# Nanobody edits against a PaaI family thioesterase

The starting design is a 115-residue nanobody (VHH), modelled against a largely β-strand surface of a PaaI family thioesterase from Pseudomonadota.

Target: MAQSELDCTFPYDPVSDRLGITYARIADGVCLARLDAGPVHCNVFGVVHGAVLFAMADTAMGYALLNVLGGQLRLGSISVTANYLSPVPPGRVSARAALVRQGRTVAFLDCDIADAAGNVCACFSGIFHIRPADKDRQP

Starting nanobody: QVQLVESGGALVQPGGSLRLSCAASGFSVSTYVMRWYRQAPGKEREWVAGMSGRTGVIIYEDSVKGRFTISRDDARNTVYLQMNSLKPEDTAVYYCNVLIDRSYWGQGTQVTVSS

Predicted complex (target, then binder):
């Protein structure tokens, strides 16, 4: 079941590539993100920078929506709210984005960030715009 | 194993109220997106309400806003749908849904609003 969904390709994201963030689809409306965080990802206090967590969550939520849109790039963030609950130490960071609702022109997503021990350290919510289908676009 | 069991469906008059319950096992209702759907005879299943696990975001379908309230009891691992000011068009089988590695569904509970 999950293996066929792991083969879903996501469009190239230069920011995620630069940061070393990787993604996997595990269901329609669900996207996982992973990062092995090192010094380059950390803020001045030696914990993972909130902006890096934001990039993980924003992109993972977008990809969770993308897979229910059949891979059509007709979406964009309207609003993303971050709740930073506890510091994320360097090491493995994971994110799980999930679709709460897909409306006709607006979708609602959430995303949890967890440290290597599985403790949820940040929570995100997102509102995304859905544009009308592009007849020339391939899935 | 993930299981969802809906209950509370009944026959009620227009203007009446019902509270549906969705008892969950195999996962915590506070962790994942929980949703209510409904399906009227001869129609496609439609989304009614959703509740995010940790962020607390709650969203309703437009036709139920102000009349329906989704809530949860983490200690009982149960999600509720309080349905007020019921209308004949609310008649449907109501389904609880959780999104984990896939969508999981309960068996449904019948709500009938009839004079």
């Amino acid at each position: 079941m999950a293996q066929s969904e792991l083969d879903c390709t996501f469009p190239y994201d230069p920011v995620s590539d630069r940061l070393g963030i990787t993604y996997a689809r595990i269901a329609d409306g669900v996207c996982l993100a992973r990062l092995d965080a090192g010094p380059v990802h950390c803020n001045v206090f030696g914990v993972v920078h909130g902006a890096v967590l934001f990039a993980m969550a924003d992109t993972a939520m977008g990809y969770a929506l993308l897979n229910v849109l059949g891979g059509q790039l007709r979406l964009g963030s309207i609003s993303v709210t971050a709740n930073y609950l506890s510091p994320v130490p360097p090491g493995r960071v994971s994110a799980r984005a999930a679709l709460v609702r897909q409306g006709r022109t607006v979708a609602f997503l959430d995303c949890d960030i967890a440290d290597a021990a599985g403790n949820v350290c940040a929570c995100f919510s997102g509102i995304f715009h859905i544009r009308p289908a592009d007849k020339d676009r391939q899935p | 194993q993930v299981q969802l069991v809906e209950s509370g469906g009944a026959l009620v008059q227009p203007g009446g109220s019902l509270r549906l319950s969705c008892a969950a096992s195999g996962f915590s209702v506070s962790t994942y997106v929980m949703r209510w759907y409904r399906q009227a005879p001869g129609k496609e299943r439609e989304w009614v309400a959703g509740m995010s696990g940790r962020t607390g975001v709650i969203i309703y379908e437009d036709s139920v806003k102000g009349r329906f309230t989704i809530s949860r009891d983490d200690a009982r691992n149960t999600v509720y749908l309080q349905m007020n000011s019921l209308k004949p068009e609310d008649t449907a089988v109501y389904y609880c849904n959780v999104l984990i590695d896939r969508s999981y569904w309960g068996q449904g509970t019948q709500v009938t609003v009839s004079s």

Numbering is sequential along each chain and follows no antibody scheme. The structures and binding effects, however plausible, are computed predictions and not measurements.

In CDR1, binder Y32 rests on target R96 and binder V33 on target V100, while framework W47 lies against target R101. CDR2 sets S52 on target D110, R54 on target D112 and V120, T55 on target C123, and I59 across target V100, R101 and F108. In CDR3, L99 touches target V30, and both L99 and I100 make backbone hydrogen bonds to target R96. All edits are to the binder, and each variant is built on and compared with the running best.

Variant 1. Once R35T is introduced, the nanobody is predicted to become a much weaker binder. R35, in CDR1, only grazes target L99 and V100, yet with threonine the model cannot place the binder reliably. So light a contact hardly explains the loss, though a short, branched side chain may lack the reach needed here. R35 stays.

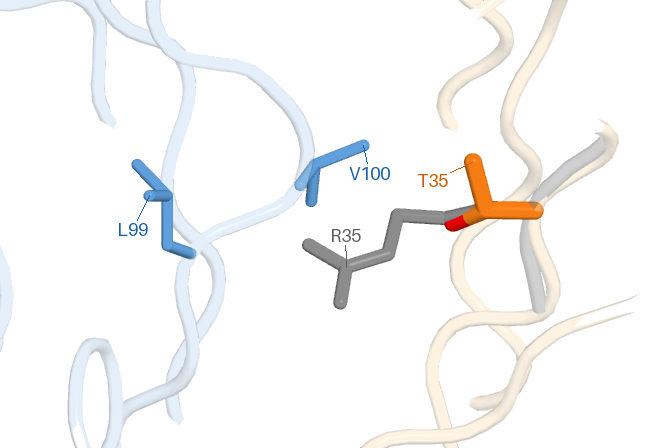
R35T overlaid on the earlier pose near target L99 and V100, with the old side chain gray, the new one orange and target residues blue. In every panel, a dashed line is a polar contact in that particular model; only those that persist from model to model count as bonds in the text.

Variant 2. Here I59S+I100S sharply lowers predicted binding. Binder I59 covers target V100, R101 and F108, and binder I100 hydrogen-bonds through its backbone to target R96. With two serines, no dependable pose emerges. Losing nonpolar surface is a plausible cause, but the effects of the two edits cannot be separated. Both isoleucines stay.

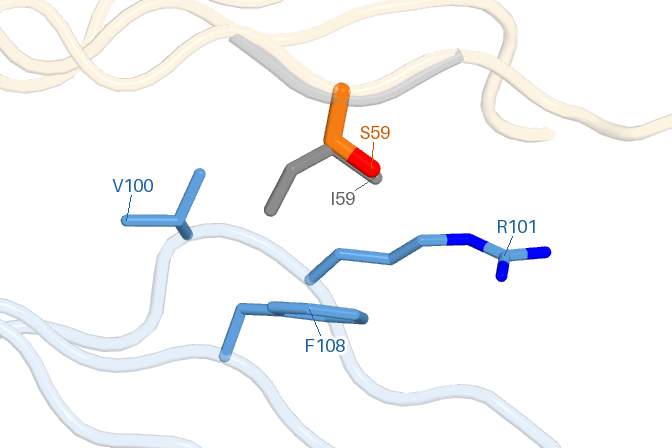
I59S overlaid on the earlier pose, with target V100, R101 and F108.

Variant 3. As modelled, G50S is a gain for binding. The CDR2 glycine scarcely reaches target V100, whereas serine packs against it and hydrogen-bonds to its backbone. A small hydroxyl side chain seems well suited to filling this gap and pairing with an exposed backbone group. The gain comes even though binder S52 loses its packing on target D110, and binder I59 its packing on target V100. This becomes the running best.

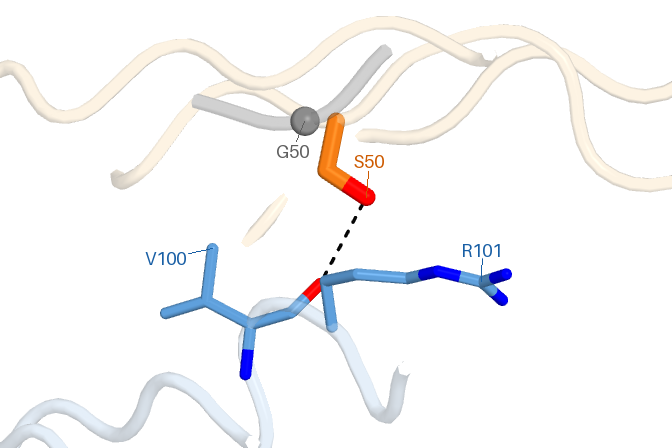
G50S beside target V100 and R101.

Variant 4. S50P, applied to this binder, is predicted to yield a far looser binder of the target. Proline has no hydroxyl to maintain the hydrogen bond to the backbone of target V100, and the complex has no settled arrangement. Since glycine also lacks that bond but is tolerated, proline's ring probably does additional harm by distorting the binder's backbone. S50 is retained.

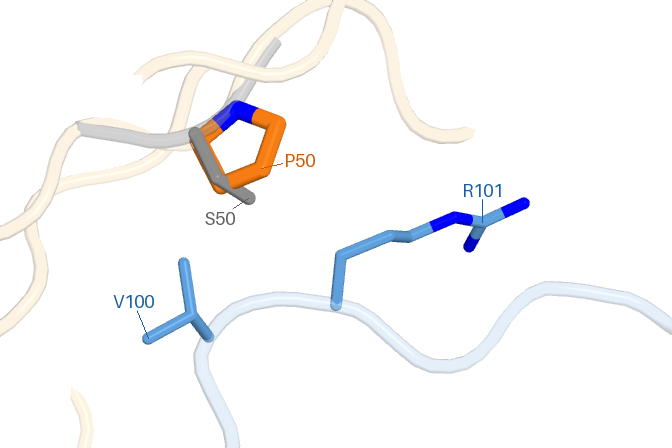
S50P overlaid on the earlier pose, with target V100 and R101.

Variant 5. Summary for R35K+R54H: a predicted improvement. In the running best, R35 hydrogen-bonds to the backbone of target L99, while K35 only brushes target L99 and V100. In CDR2, R54 forms a salt bridge with target D112 and packs on D112 and V120. H54 keeps the packing on D112 and makes a hydrogen bond to it instead. Binder S52 also loses a hydrogen bond to target D110.

These contacts do not account for the gain, and neither edit can take the credit alone. They do suggest that the salt bridge is dispensable. Both edits carry forward.

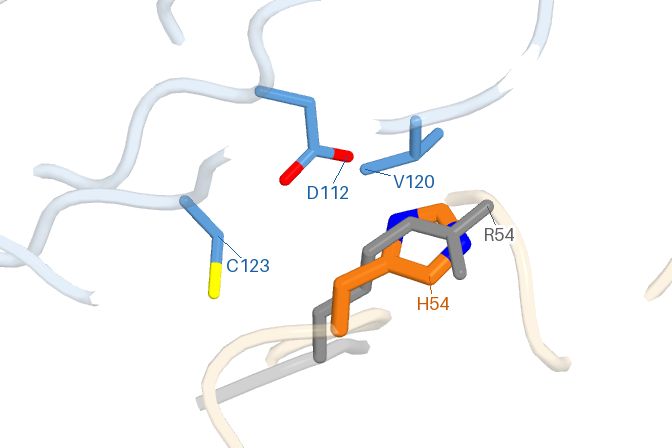
R54H with target D112, V120 and C123.

Variant 6. Once I59K is introduced, the modelled binder becomes much weaker. I59 lies against the ring of target F108, and the lysine variant cannot be placed with confidence. A flexible, charged chain is probably a poor substitute for a compact hydrophobic one, especially near the positive charge of target R101. I59 stays.

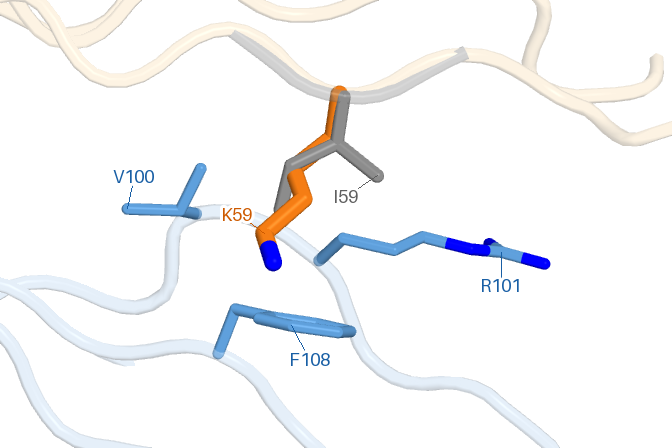
I59K overlaid on the earlier pose, with target V100, R101 and F108.

Variant 7. Here G53L greatly lowers expected binding. G53, in CDR2, makes only faint contact with target D110, and leucine leaves the binder without a reliable pose. Nonpolar bulk may be unwelcome beside the carboxylate, or the loop may need a backbone shape that glycine adopts most easily. The glycine is kept.

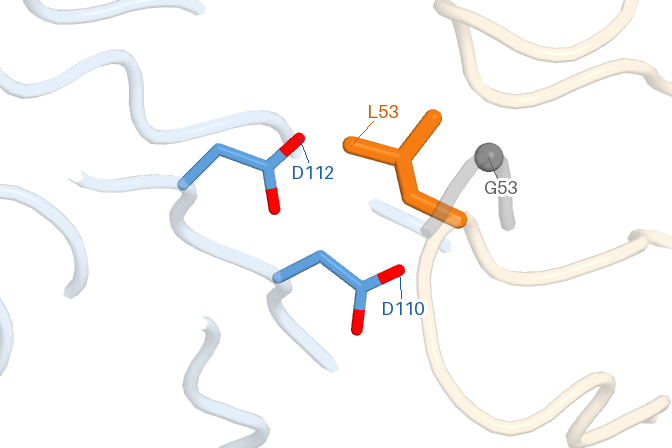
G53L with target D110 and D112.

Variant 8. In the prediction, V33I is a loss for binding. Valine at this CDR1 position packs on target V100, and isoleucine extends the contact to target A98 and D110. Touching more of the target does not help, perhaps because the added carbon crowds a site that valine already fills. V33 remains.

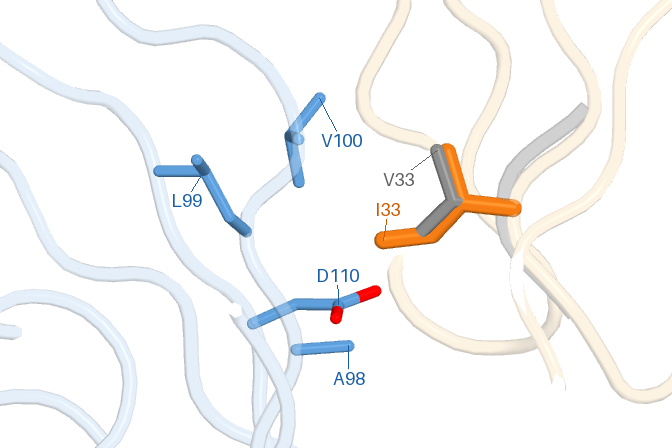
V33I among target A98, L99, V100 and D110.

Variant 9. L99P+D101N, applied to this binder, yields a far looser predicted complex. In CDR3, binder L99 packs on target G29 and V30 and makes a backbone hydrogen bond to target R96, while binder D101 just skims target I26 and A27. The variant has no trustworthy pose. Proline lacks an amide hydrogen and restricts the backbone, so it could disrupt the pairing with R96, but the lost charge at 101 may also matter. Neither edit is kept.

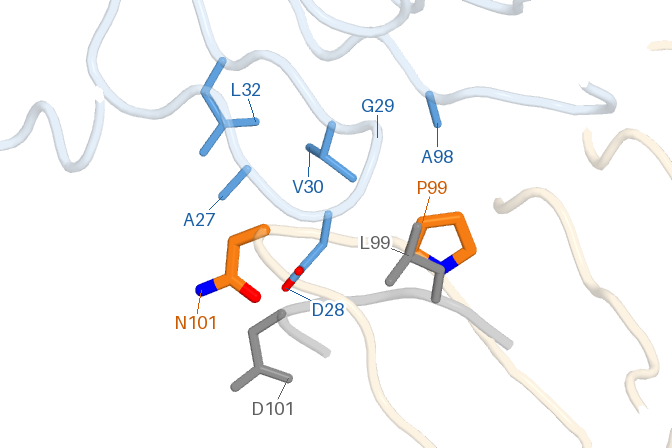
L99P+D101N with target A27, D28, G29 and V30.

Variant 10. Summary for G53K+T55L: a predicted setback. Where G53 hardly meets target D110, K53 forms a salt bridge with it and packs on target D112, but also brings a positive charge close to target R96. Binder T55 packs on target D110 and C123, whereas L55 holds no lasting contact. Repulsion, lost packing or the loss of glycine's flexibility could each offset the new salt bridge. Both edits are dropped.

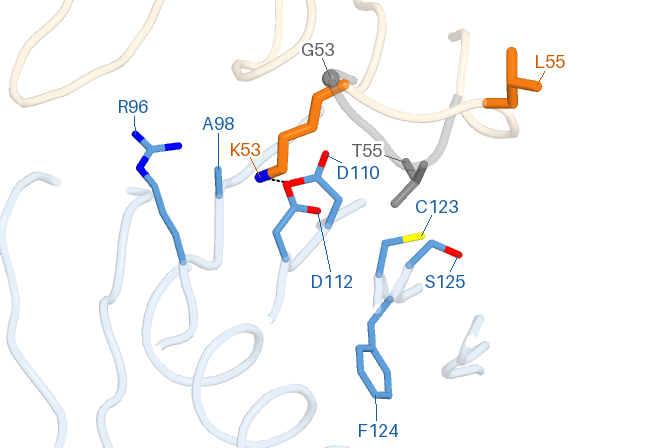
G53K+T55L with target R96, D110, D112 and C123.

Variant 11. Once Y32S is introduced, the nanobody is expected to bind more weakly. The CDR1 tyrosine lies against target R96, while serine makes no consistent contact with the target. An aromatic ring offers a broad, electron-rich face to an arginine, and serine is probably too small to replace it. Y32 stays.

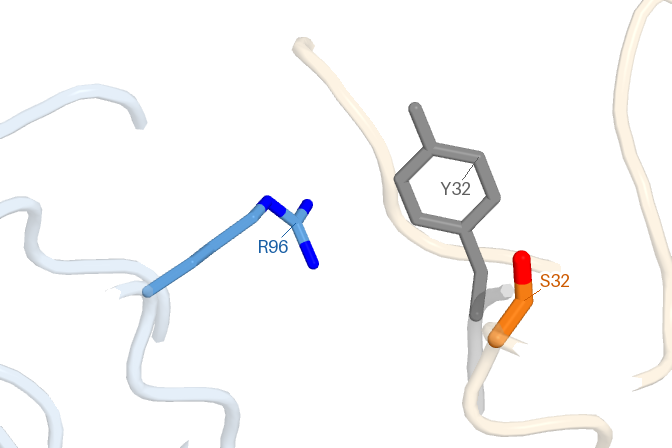
Y32S beside target R96.

Variant 12. Here S52T raises predicted binding. In the running best, this CDR2 serine only glances off target V100 and D110, whereas threonine packs on both. The added methyl group appears to close a small gap, and the retained hydroxyl keeps the residue compatible with an acidic neighbour. T52 joins the running best.

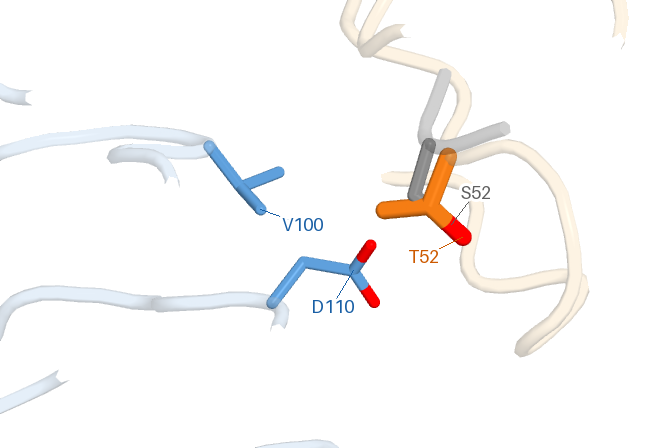
S52T with target V100 and D110.

Variant 13. By computation, I100W is a loss for binding. Binder I100 makes a backbone hydrogen bond to target R96. With tryptophan that bond disappears, leaving only marginal contact with target V30 and R96. The large ring may shift CDR3 out of position, which would show how a side chain can disturb a bond it does not itself make. I100 is retained.

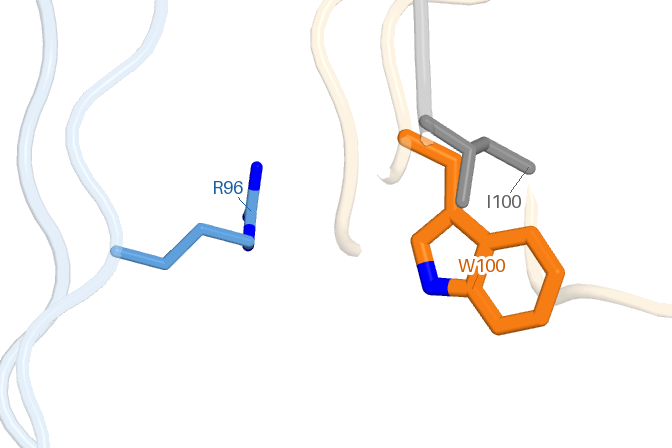
I100W beside target R96.

Variant 14. V33I, applied to the binder that now carries T52, is predicted to yield a far looser binder of the target. V33 still packs on target V100, but this time isoleucine gives no credible pose. Since T52 also presses on V100, there may be even less room for an extra carbon than in variant 8. Valine stays.

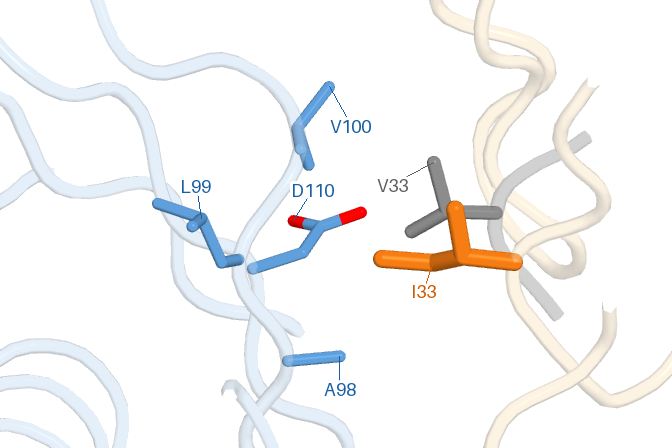
V33I with target A98, L99, V100 and D110.

Variant 15. Summary for T55Y: a large predicted setback. In the running best, T55 hydrogen-bonds to target D110 and packs on target C123 and F124. With tyrosine, the model finds no convincing placement. Tyrosine also has a hydroxyl, but carries it much farther out on a bulky ring. Together with the lost contact of leucine in variant 10, this suggests a site suited to a short polar residue. T55 is kept.

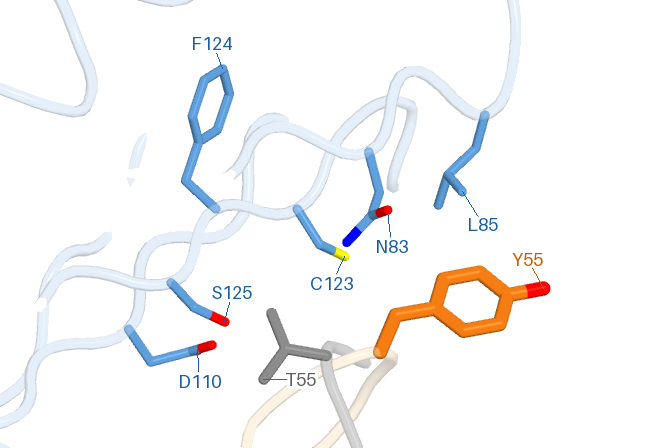
T55Y with target D110, C123, F124 and S125.

Variant 16. Once I59V is introduced, predicted binding becomes much weaker. Valine packs on target F108 just as isoleucine does, and binder T55 even gains contact with target S125, so the contacts leave the drop unexplained. With serine, lysine and valine all appearing in poorer variants, this position may need isoleucine's particular size and shape as well as its hydrophobicity. I59 stays.

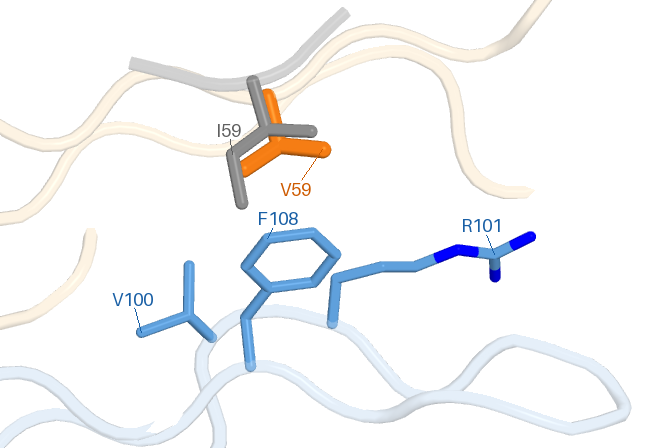
I59V with target V100, R101 and F108.

Variant 17. Here L99V raises modelled binding. Binder L99 packs on target G29 and V30. Valine gives up G29 but keeps both V30 and the backbone hydrogen bond to target R96. No new contact explains the gain, though a β-branched residue favors an extended backbone and might steady this stretch of CDR3. The edit is kept.

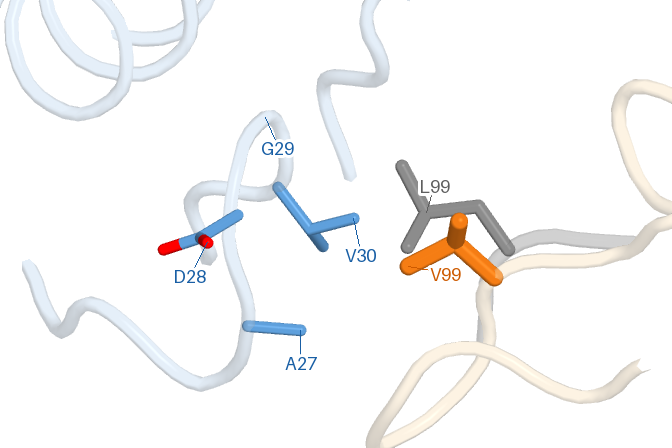
L99V with target A27, D28, G29 and V30.

The best design overall is variant 17, which carries R35K+G50S+S52T+R54H+L99V. It is predicted to bind far better than the starting design, and its interface is modelled with confidence.

Final nanobody: QVQLVESGGALVQPGGSLRLSCAASGFSVSTYVMKWYRQAPGKEREWVASMTGHTGVIIYEDSVKGRFTISRDDARNTVYLQMNSLKPEDTAVYYCNVVIDRSYWGQGTQVTVSS

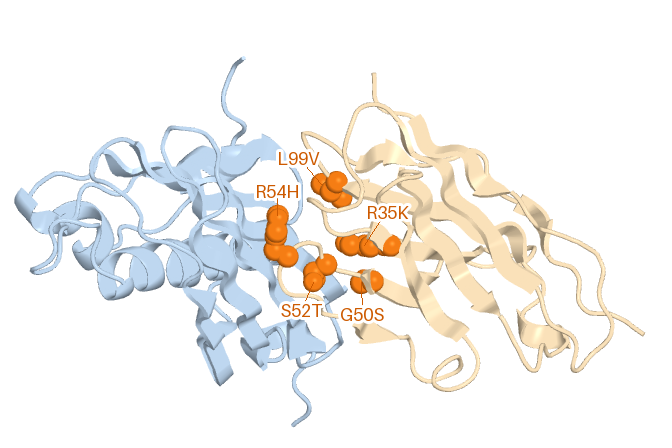
The final complex, with the target pale blue, the binder pale orange and the side chains that differ from the start as orange spheres.

Against this target, the predictions favor a close fit of modest side chains around target V100. Binder V33, S50 and T52 all pack there, and S50 also hydrogen-bonds to its backbone. In the final model K35 joins them and bonds to the backbone of target L99, suggesting that position 35 suits a long hydrogen-bond donor. Nearby, binder W47 covers target R101, and target F108 is best met by isoleucine at 59.

At the acidic patch, the predictions favor compact polar residues, with binder T55 bonding to target D110 and binder H54 to target D112, and both packing on target C123. Target R96 is best served by an aromatic ring at binder position 32 and by backbone hydrogen bonds from binder V99 and I100, with V99 also resting on target V30.

The changes to avoid are extra bulk at binder positions 33, 53, 55 and 100, shorter side chains such as serine at 32, threonine at 35 or valine at 59, lysine at 59, and proline at 50 and probably 99. An added contact or salt bridge does not by itself improve predicted binding; the clearest gains in fit come from small additions where a residue barely reaches the target.